The target is the penicillinase repressor from Halobacteria.

Target sequence: MTMRDQIWNAALEQLVAKGKFKAAEVMDELDLSERQRQTVRRTLRQLEEQGWLSRESKQSGIWRLGKKGRMLLNVSEDTIDESRE

Starting nanobody, numbered sequentially along its chain: QVQLQESGGGLVQAGGSLRLSCAASGSTFIILYTGWYRQAPGKEREFVAGINYNGGTNYADSVKGRFTISRDNDTVYLQMNSLKPEDTAVYYCAALVPAFSSPLGLTTYWGQGTQVTVSS

Here is the predicted structure of the unmutated complex.
Amino acid sequence: MTMRDQIWNAALEQLVAKGKFKAAEVMDELDLSERQRQTVRRTLRQLEEQGWLSRESKQSGIWRLGKKGRMLLNVSEDTIDESRE
Amino acid sequence: QVQLQESGGGLVQAGGSLRLSCAASGSTFIILYTGWYRQAPGKEREFVAGINYNGGTNYADSVKGRFTISRDNDTVYLQMNSLKPEDTAVYYCAALVPAFSSPLGLTTYWGQGTQVTVSS
């Protein structure tokens, strides 16, 4: 399990519980230190570029589900079949 | 790596009941959706029941009113009442979890299945 998988999982946990998160909350949940902050920020930006996360602006510290992520949380029996690859 | 283990299958007479369990173990990933599927010999696998991360449930029309899906921590249950010979199949559980490298941001883990046989 990679650190990026852990970051994505922690982000989803925060999103399903609260609908939003800050990078610091993901770092706290994963017990990460400041030296790993750039990896966390890079991973969140990659998820944003892919449509999983969004922010109101690039200056915002508050992350939410992006368009693709909101579609994901409407998962169903058909979603399971499509994700098997 | 999540591993799923089904249990609770067996032989039961028509009209009877069985309770299937799907226990998840391994990594501490959030499970966004758990579904039960079944496959009878010579047939395509079909959806039976599912439960999402916030507790919402859905059912195939053929089992509505007879089957109930529920979750307790890392274990998902399927209570099957008023069983019919047509319910005879191998029952599988499947779980959707986050996967950063997956094109969908998710991947599916499957159990190995448990046989349910309903005799008349």

All structures here are computed rather than measured, as is every verdict on whether a replacement strengthens, weakens or maintains binding.

The first design combines I30Q and L32I in the binder's CDR1 with L104F in CDR3, and the modelled interaction gets weaker. In the starting nanobody, Ile30 lies against target Glu13 and Val16 and makes a backbone hydrogen bond to target Asn9, while binder Leu32 and Leu104 only graze the surface. The variant has no reliable predicted pose, and none of the three replacements can be singled out as the cause.

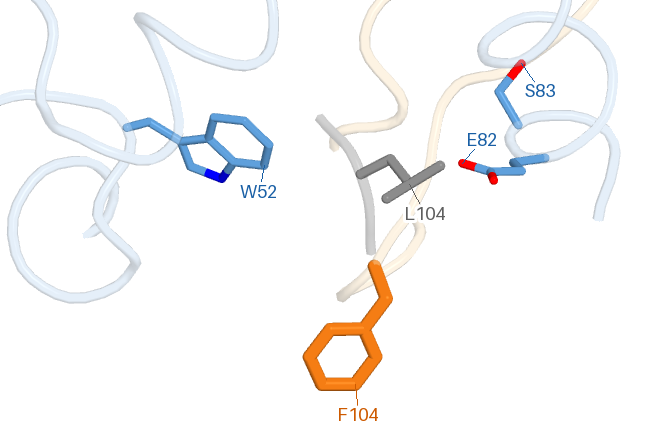
L104F, with the variant laid onto the earlier pose, showing the old side chain in gray, the new one in orange and target Trp52, Glu82 and Ser83 in blue. Only one of the repeated predictions is pictured each time, with dashes for its possible hydrogen bonds; the discussion ignores those that don't recur across predictions.

L32F, made alone in the starting nanobody, also weakens the modelled interaction. Binder Leu32 sits at the edge of a hydrophobic patch formed by target Leu12, Leu72, Leu73 and Val75. A rigid aromatic ring may fit poorly there, but the new complex is too uncertain to confirm this.

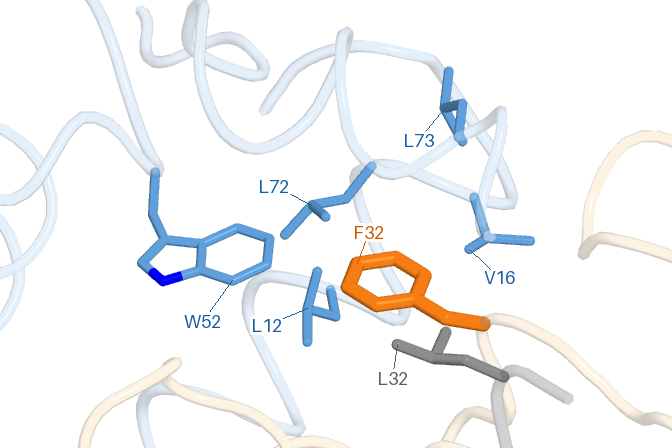
L32F beside target Leu12, Val16, Trp52, Leu72 and Leu73.

With I30L, Y53D and L96I, one replacement in each CDR, the modelled interaction is again weaker. All three original residues meet nonpolar target side chains: Ile30 touches Val16, Tyr53 covers Val16 and Leu73, and Leu96 reaches Val75 and Ile80, as well as Thr79. Putting a charged aspartate against valine and leucine is a plausible cost, although the replacements come together and the variant cannot be placed with confidence.

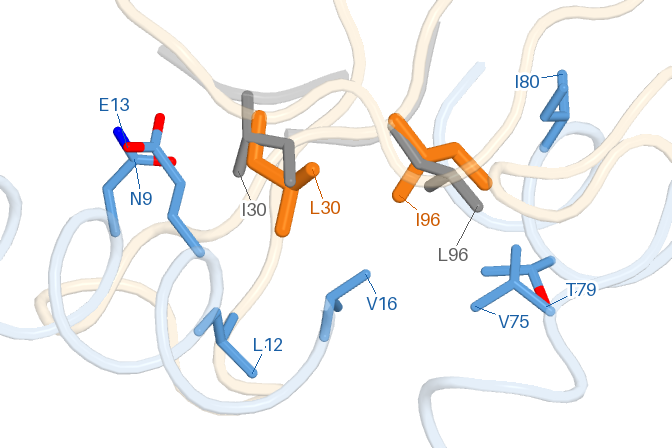
I30L and L96I with target Asn9, Leu12, Glu13, Val16, Val75, Thr79 and Ile80.

The next design makes S27Y in CDR1 and leaves the modelled interaction about the same. Binder Ser27 scarcely reaches target Met1, whereas the larger tyrosine rests against it. Chain ends are often mobile, which may be why this extra contact brings no clear benefit. The starting nanobody remains the running best.

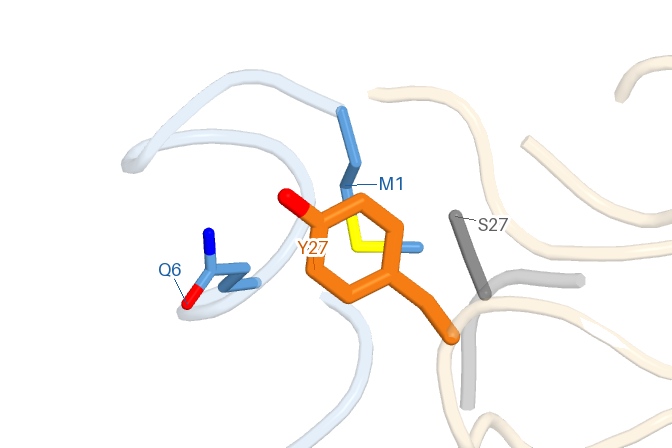
S27Y near target Met1 and Gln6.

S101T in CDR3 likewise makes no appreciable difference to the modelled interaction. Serine and threonine both just brush target Asp5, so the added methyl group appears to find nothing useful to do. The replacement is not kept.

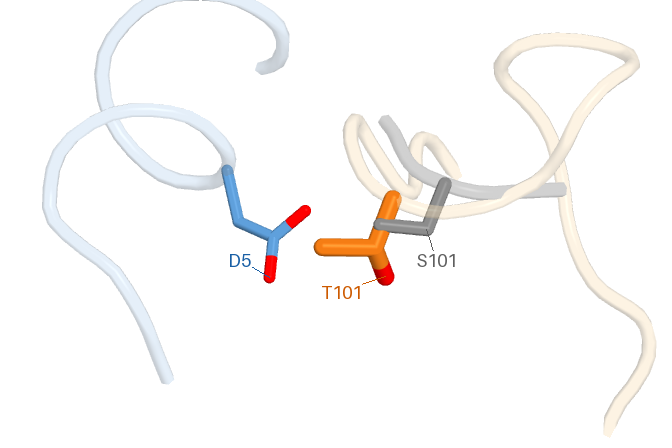
S101T next to target Asp5.

When L104T is made in CDR3, the modelled interaction gets stronger. Binder Leu104 has only glancing contacts with target Trp52, Leu72, Glu82 and Ser83. Thr104 instead makes backbone hydrogen bonds to target Trp52 and Lys68, and nearby binder Leu106 settles against the same tryptophan. Because the new bonds involve the backbone, the smaller side chain probably helps by letting the loop sit differently. This design becomes the running best.

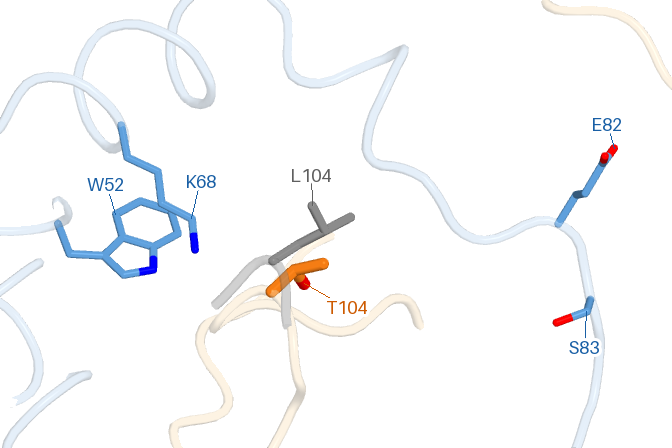
L104T among target Trp52, Lys68, Glu82 and Ser83.

On that background, S27Y and T28K in CDR1 come together with the reversion T104L, and the modelled interaction strengthens further. Binder Tyr27 lies against target Met1 and Gln6, where the serine had no lasting contact. Binder Lys28 lightly touches target Asn9 and Glu13, and its positive charge may suit the glutamate. The restored Leu104 gives up the bonds to target Trp52 and Lys68 and leans on target Glu82 and Ser83.

Elsewhere, binder Tyr33 gains a hydrogen bond to the backbone of target Glu77, while binder Phe29, Phe100 and Leu106 lose contact with target Asp5, Trp8 and Trp52, respectively. The gain cannot be assigned to any one replacement. This is the new running best, differing from the start only by S27Y and T28K.

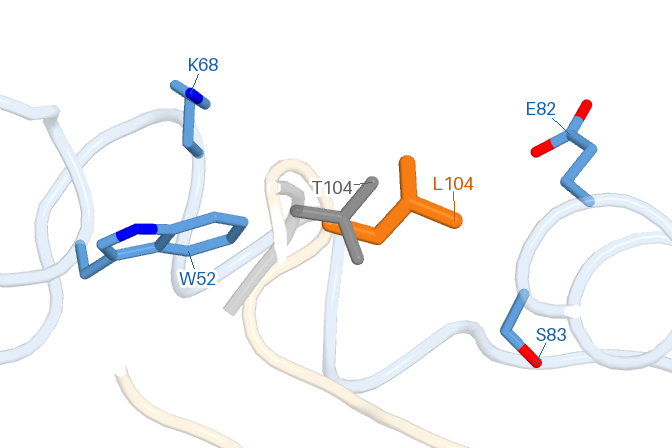
T104L with target Trp52, Lys68, Glu82 and Ser83.

G56D in CDR2 leaves the modelled interaction essentially unchanged. Neither glycine nor aspartate makes persistent contact with the target, so the added charge is presumably left in solvent. Binder Leu32 picks up a contact with target Val75 to no evident effect, and the replacement is not carried forward.

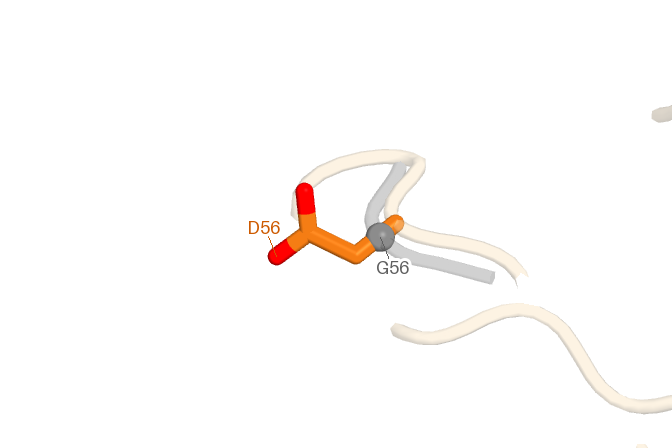
G56D, with no target residue close enough to be drawn.

Y27W enlarges the aromatic ring at this CDR1 position, and the modelled interaction becomes much weaker. The tyrosine's contacts with target Met1 and Gln6 disappear, and tryptophan finds no stable substitute. Across the interface, binder Ala94 also loses target Ile80. The bulkier indole may be unable to occupy the tyrosine's place without disturbing the loop.

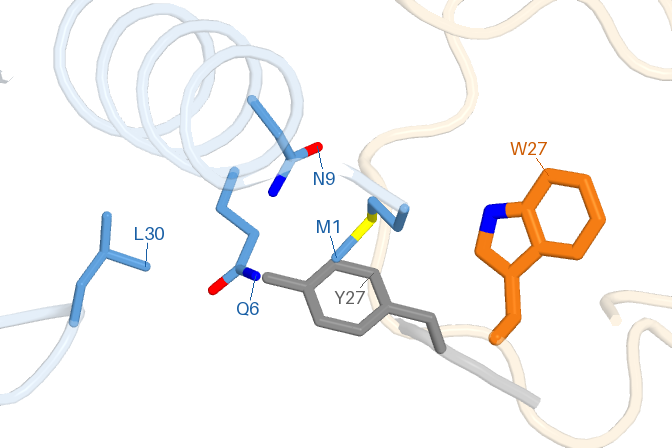
Y27W near target Met1, Gln6, Asn9 and Leu30.

A design with F100W in CDR3 shows a far weaker modelled interaction. Binder Phe100 sits among target Arg4, Asp5, Thr43, Gln46 and Leu47, with a backbone hydrogen bond to Asp5. Tryptophan retains all of these, and the only contact lost is between binder Tyr27 and target Gln6. The contacts do not explain so large a drop, though the site may be too tight for the larger ring.

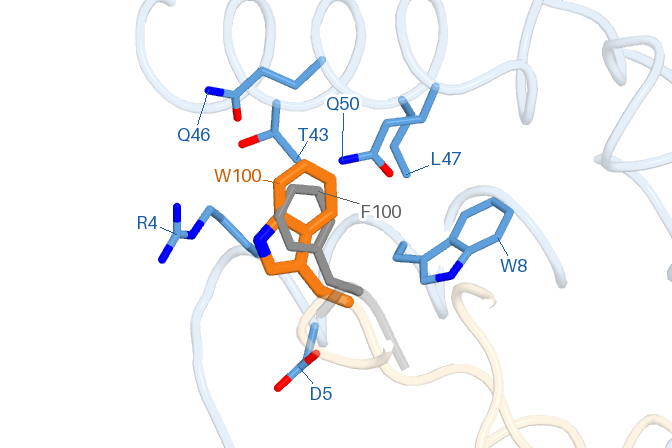
F100W among target Arg4, Asp5, Trp8, Thr43, Gln46, Leu47 and Gln50.

Removing the tyrosine's hydroxyl with Y27F makes the modelled interaction weaker. Binder Phe27 no longer stays against target Met1 and Gln6. Binder Tyr33 also loses its bond to the backbone of target Glu77, and binder Leu96 leaves target Val75, although binder Leu106 regains target Trp52. The hydroxyl may help seat a ring at this partly polar site. Since serine did about as well as tyrosine in the starting nanobody, a poorly seated ring may cost more than having no ring at all.

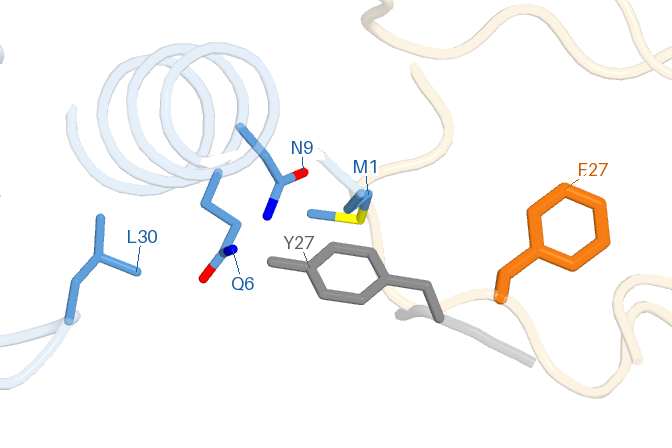
Y27F near target Met1, Gln6, Asn9 and Leu30.

K28E reverses a charge in CDR1, and the modelled interaction weakens sharply. Binder Lys28 only skims target Asn9 and Glu13, and the glutamate keeps just the light touch on Asn9. Electrostatics is the likely explanation, because charges act without close contact: a carboxylate here would be repelled by target Glu13, where lysine would be attracted and the original threonine is neutral.

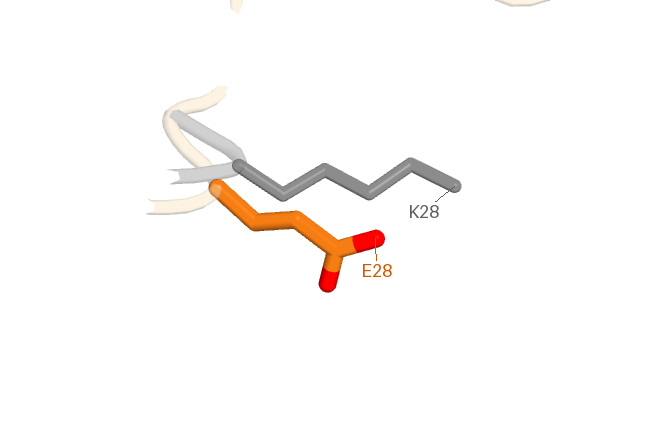
K28E, with no target residue near enough to appear.

With Y33D, at the end of CDR1, the modelled interaction gets much weaker. Binder Tyr33 spans target Val75, Ser76, Glu77 and Ile80 and hydrogen-bonds to the Glu77 backbone, while aspartate touches only Ile80. Binder Tyr37 and Asn58 lose their own hydrogen bonds to target Glu77, and binder Tyr53 parts from target Leu73. The loss of the broad ring, perhaps compounded by repulsion from the glutamate, seems to loosen this whole side of the interface.

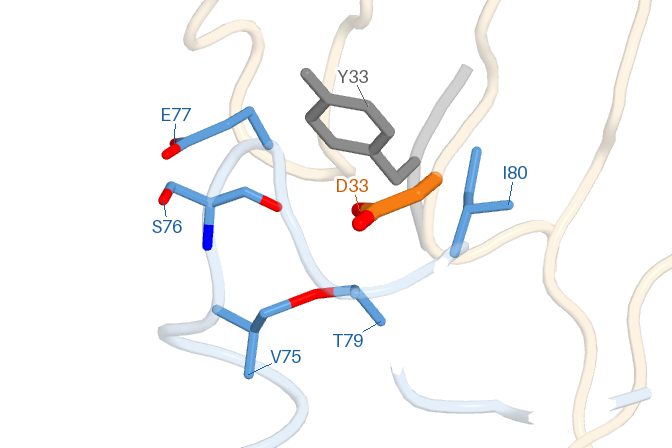
Y33D beside target Val75, Ser76, Glu77, Thr79 and Ile80.

The following design joins I30L and Y33T in CDR1 with T108N in CDR3, and its modelled interaction is far weaker. Binder Leu30 meets target Leu12 and Glu13 but lacks the isoleucine's contact with target Val16 and its backbone bond to target Asn9. Binder Thr33 keeps only target Ile80, and binder Asn108 does not reproduce the threonine's hydrogen bond to target Ser83.

The nanobody also shifts on the target. Its Pro98 gains a backbone hydrogen bond to target Asn9, while its Tyr37, Phe47 and Asn58 all let go of target Glu77. The resemblance to Y33D suggests that losing the tyrosine contributes, but this design does not isolate it.

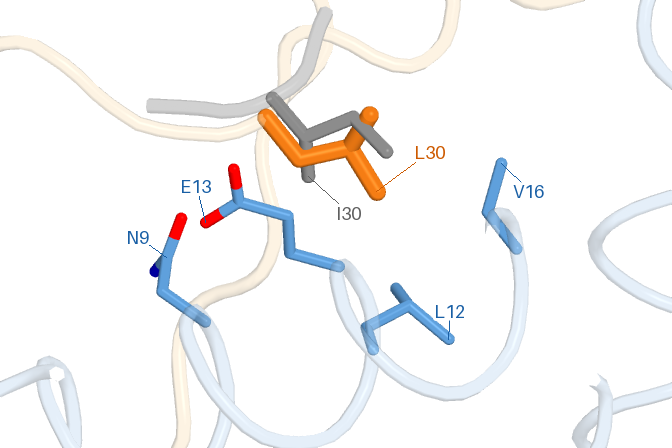
I30L with target Asn9, Leu12, Glu13 and Val16.

Y33I on its own greatly weakens the modelled interaction. Isoleucine preserves the nonpolar contacts with target Val75 and Ile80, but not those with Ser76 and Glu77, including the hydrogen bond. Binder Leu96 loses target Val75. New contacts, from binder Phe100 to target Trp8 and from binder Thr108 to the backbone of target Ile80, do not compensate. Hydrophobicity alone appears insufficient at binder position 33, where the tyrosine's reach, flat ring or hydroxyl may matter.

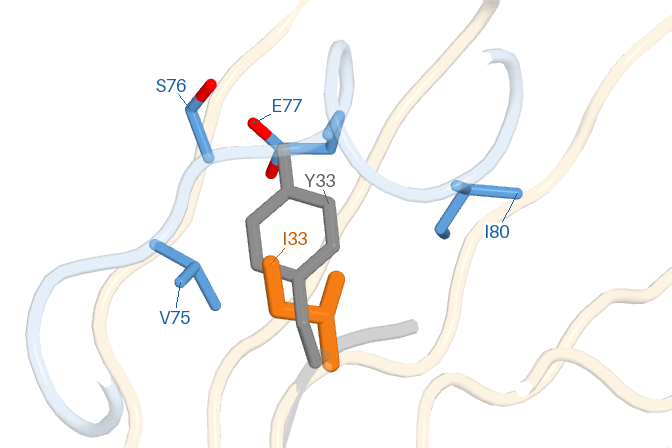
Y33I beside target Val75, Ser76, Glu77 and Ile80.

After F29A in CDR1, the modelled interaction is much weaker. Binder Phe29 presses against target Met1 and Asn9, whereas alanine makes only faint contact with those residues and target Glu13. No other contacts are lost, which suggests that the surface covered by the ring is valuable in itself.

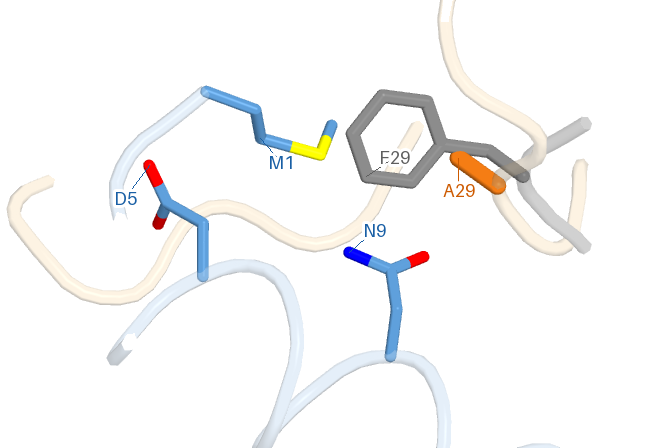
F29A near target Met1, Asp5 and Asn9.

L96E places a charge near the base of CDR3, and the modelled interaction gets stronger. Binder Leu96 lies against target Val75, Thr79 and Ile80, while the glutamate has no consistent target partner. Binder Tyr33 also loses target Val75, binder Ala94 loses target Ile80, and binder Thr108 loses its hydrogen bond to target Ser83. These losses do not explain the improvement, although they suggest that the leucine's contacts are dispensable. L96E joins S27Y and T28K in the running best.

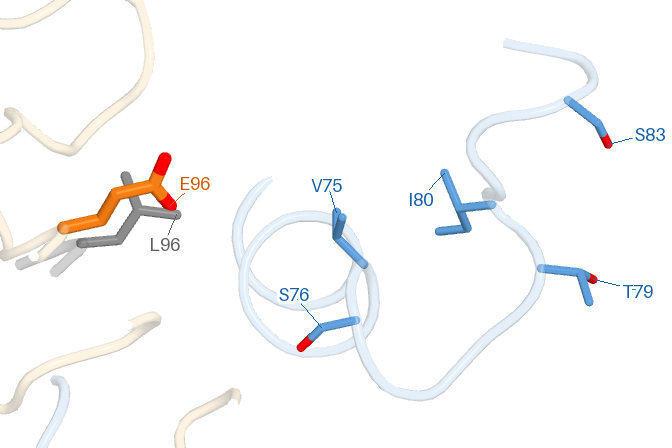
L96E with target Val75, Ser76, Thr79, Ile80 and Ser83.

F100W is tried again, now alongside binder Glu96, and the modelled interaction once more becomes far weaker. Tryptophan keeps target Arg4, Asp5 and Leu47, along with the backbone bond to Asp5, but exchanges target Thr43 and Gln46 for Trp8. Binder Gly105 loses its backbone hydrogen bond to that same target tryptophan. A large penalty in both backgrounds supports the inference that this site fits a phenyl ring better than an indole.

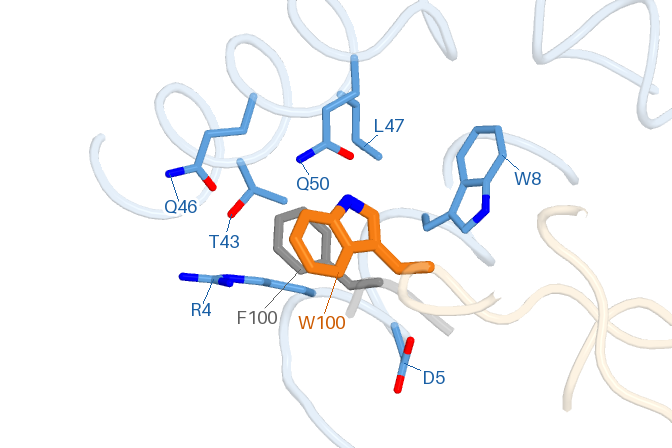
F100W with target Arg4, Asp5, Trp8, Thr43, Gln46, Leu47 and Gln50.

The best design overall carries S27Y, T28K and L96E. Its modelled interaction is much stronger than that of the starting nanobody, and its interface is predicted with confidence.

Final sequence: QVQLQESGGGLVQAGGSLRLSCAASGYKFIILYTGWYRQAPGKEREFVAGINYNGGTNYADSVKGRFTISRDNDTVYLQMNSLKPEDTAVYYCAAEVPAFSSPLGLTTYWGQGTQVTVSS

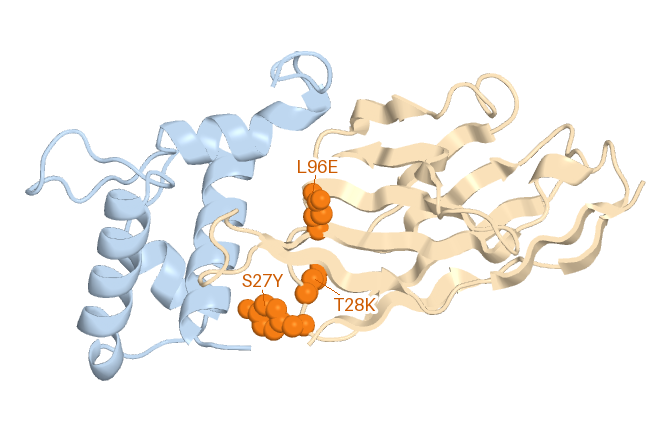
The whole final complex, with the target in pale blue, the binder in pale orange and the side chains that differ from the start as orange spheres.

The predictions favor a binder that covers the target's N-terminal helix and the neighbouring nonpolar surface with well-fitted aromatic and aliphatic side chains. In CDR1, Tyr27 and Phe29 together cover target Met1, Gln6 and Asn9, while binder Ile30 meets target Glu13 and Val16. In CDR3, Pro98 rests on target Trp8, Asn9 and Leu12, and binder Phe100 fits between the start of that helix and target Thr43, Gln46 and Leu47. Backbone hydrogen bonds from binder Ile30, Phe100 and Gly105 accompany these contacts. Binder Leu32, Tyr53 and Leu106 cover target Leu72 and Leu73.

Among the binder side chains compared, the predictions prefer phenylalanine at 29 and 100, tyrosine over the other rings tried at 27, and lysine over glutamate at 28, near target Glu13. They also favor tyrosine at 33, even though its only clear partner in the final complex is target Ser76. Glutamate is preferred to leucine at binder position 96, for reasons the contacts leave open. Threonine at 104 helps in the starting background but is untested with the final replacements, and the changes tried at 56 and 101 are neutral. The replacements to avoid, by these predictions, are tryptophan at 27 or 100, phenylalanine at 27 or 32, a negative charge at 28, and smaller, nonaromatic side chains at 29 or 33.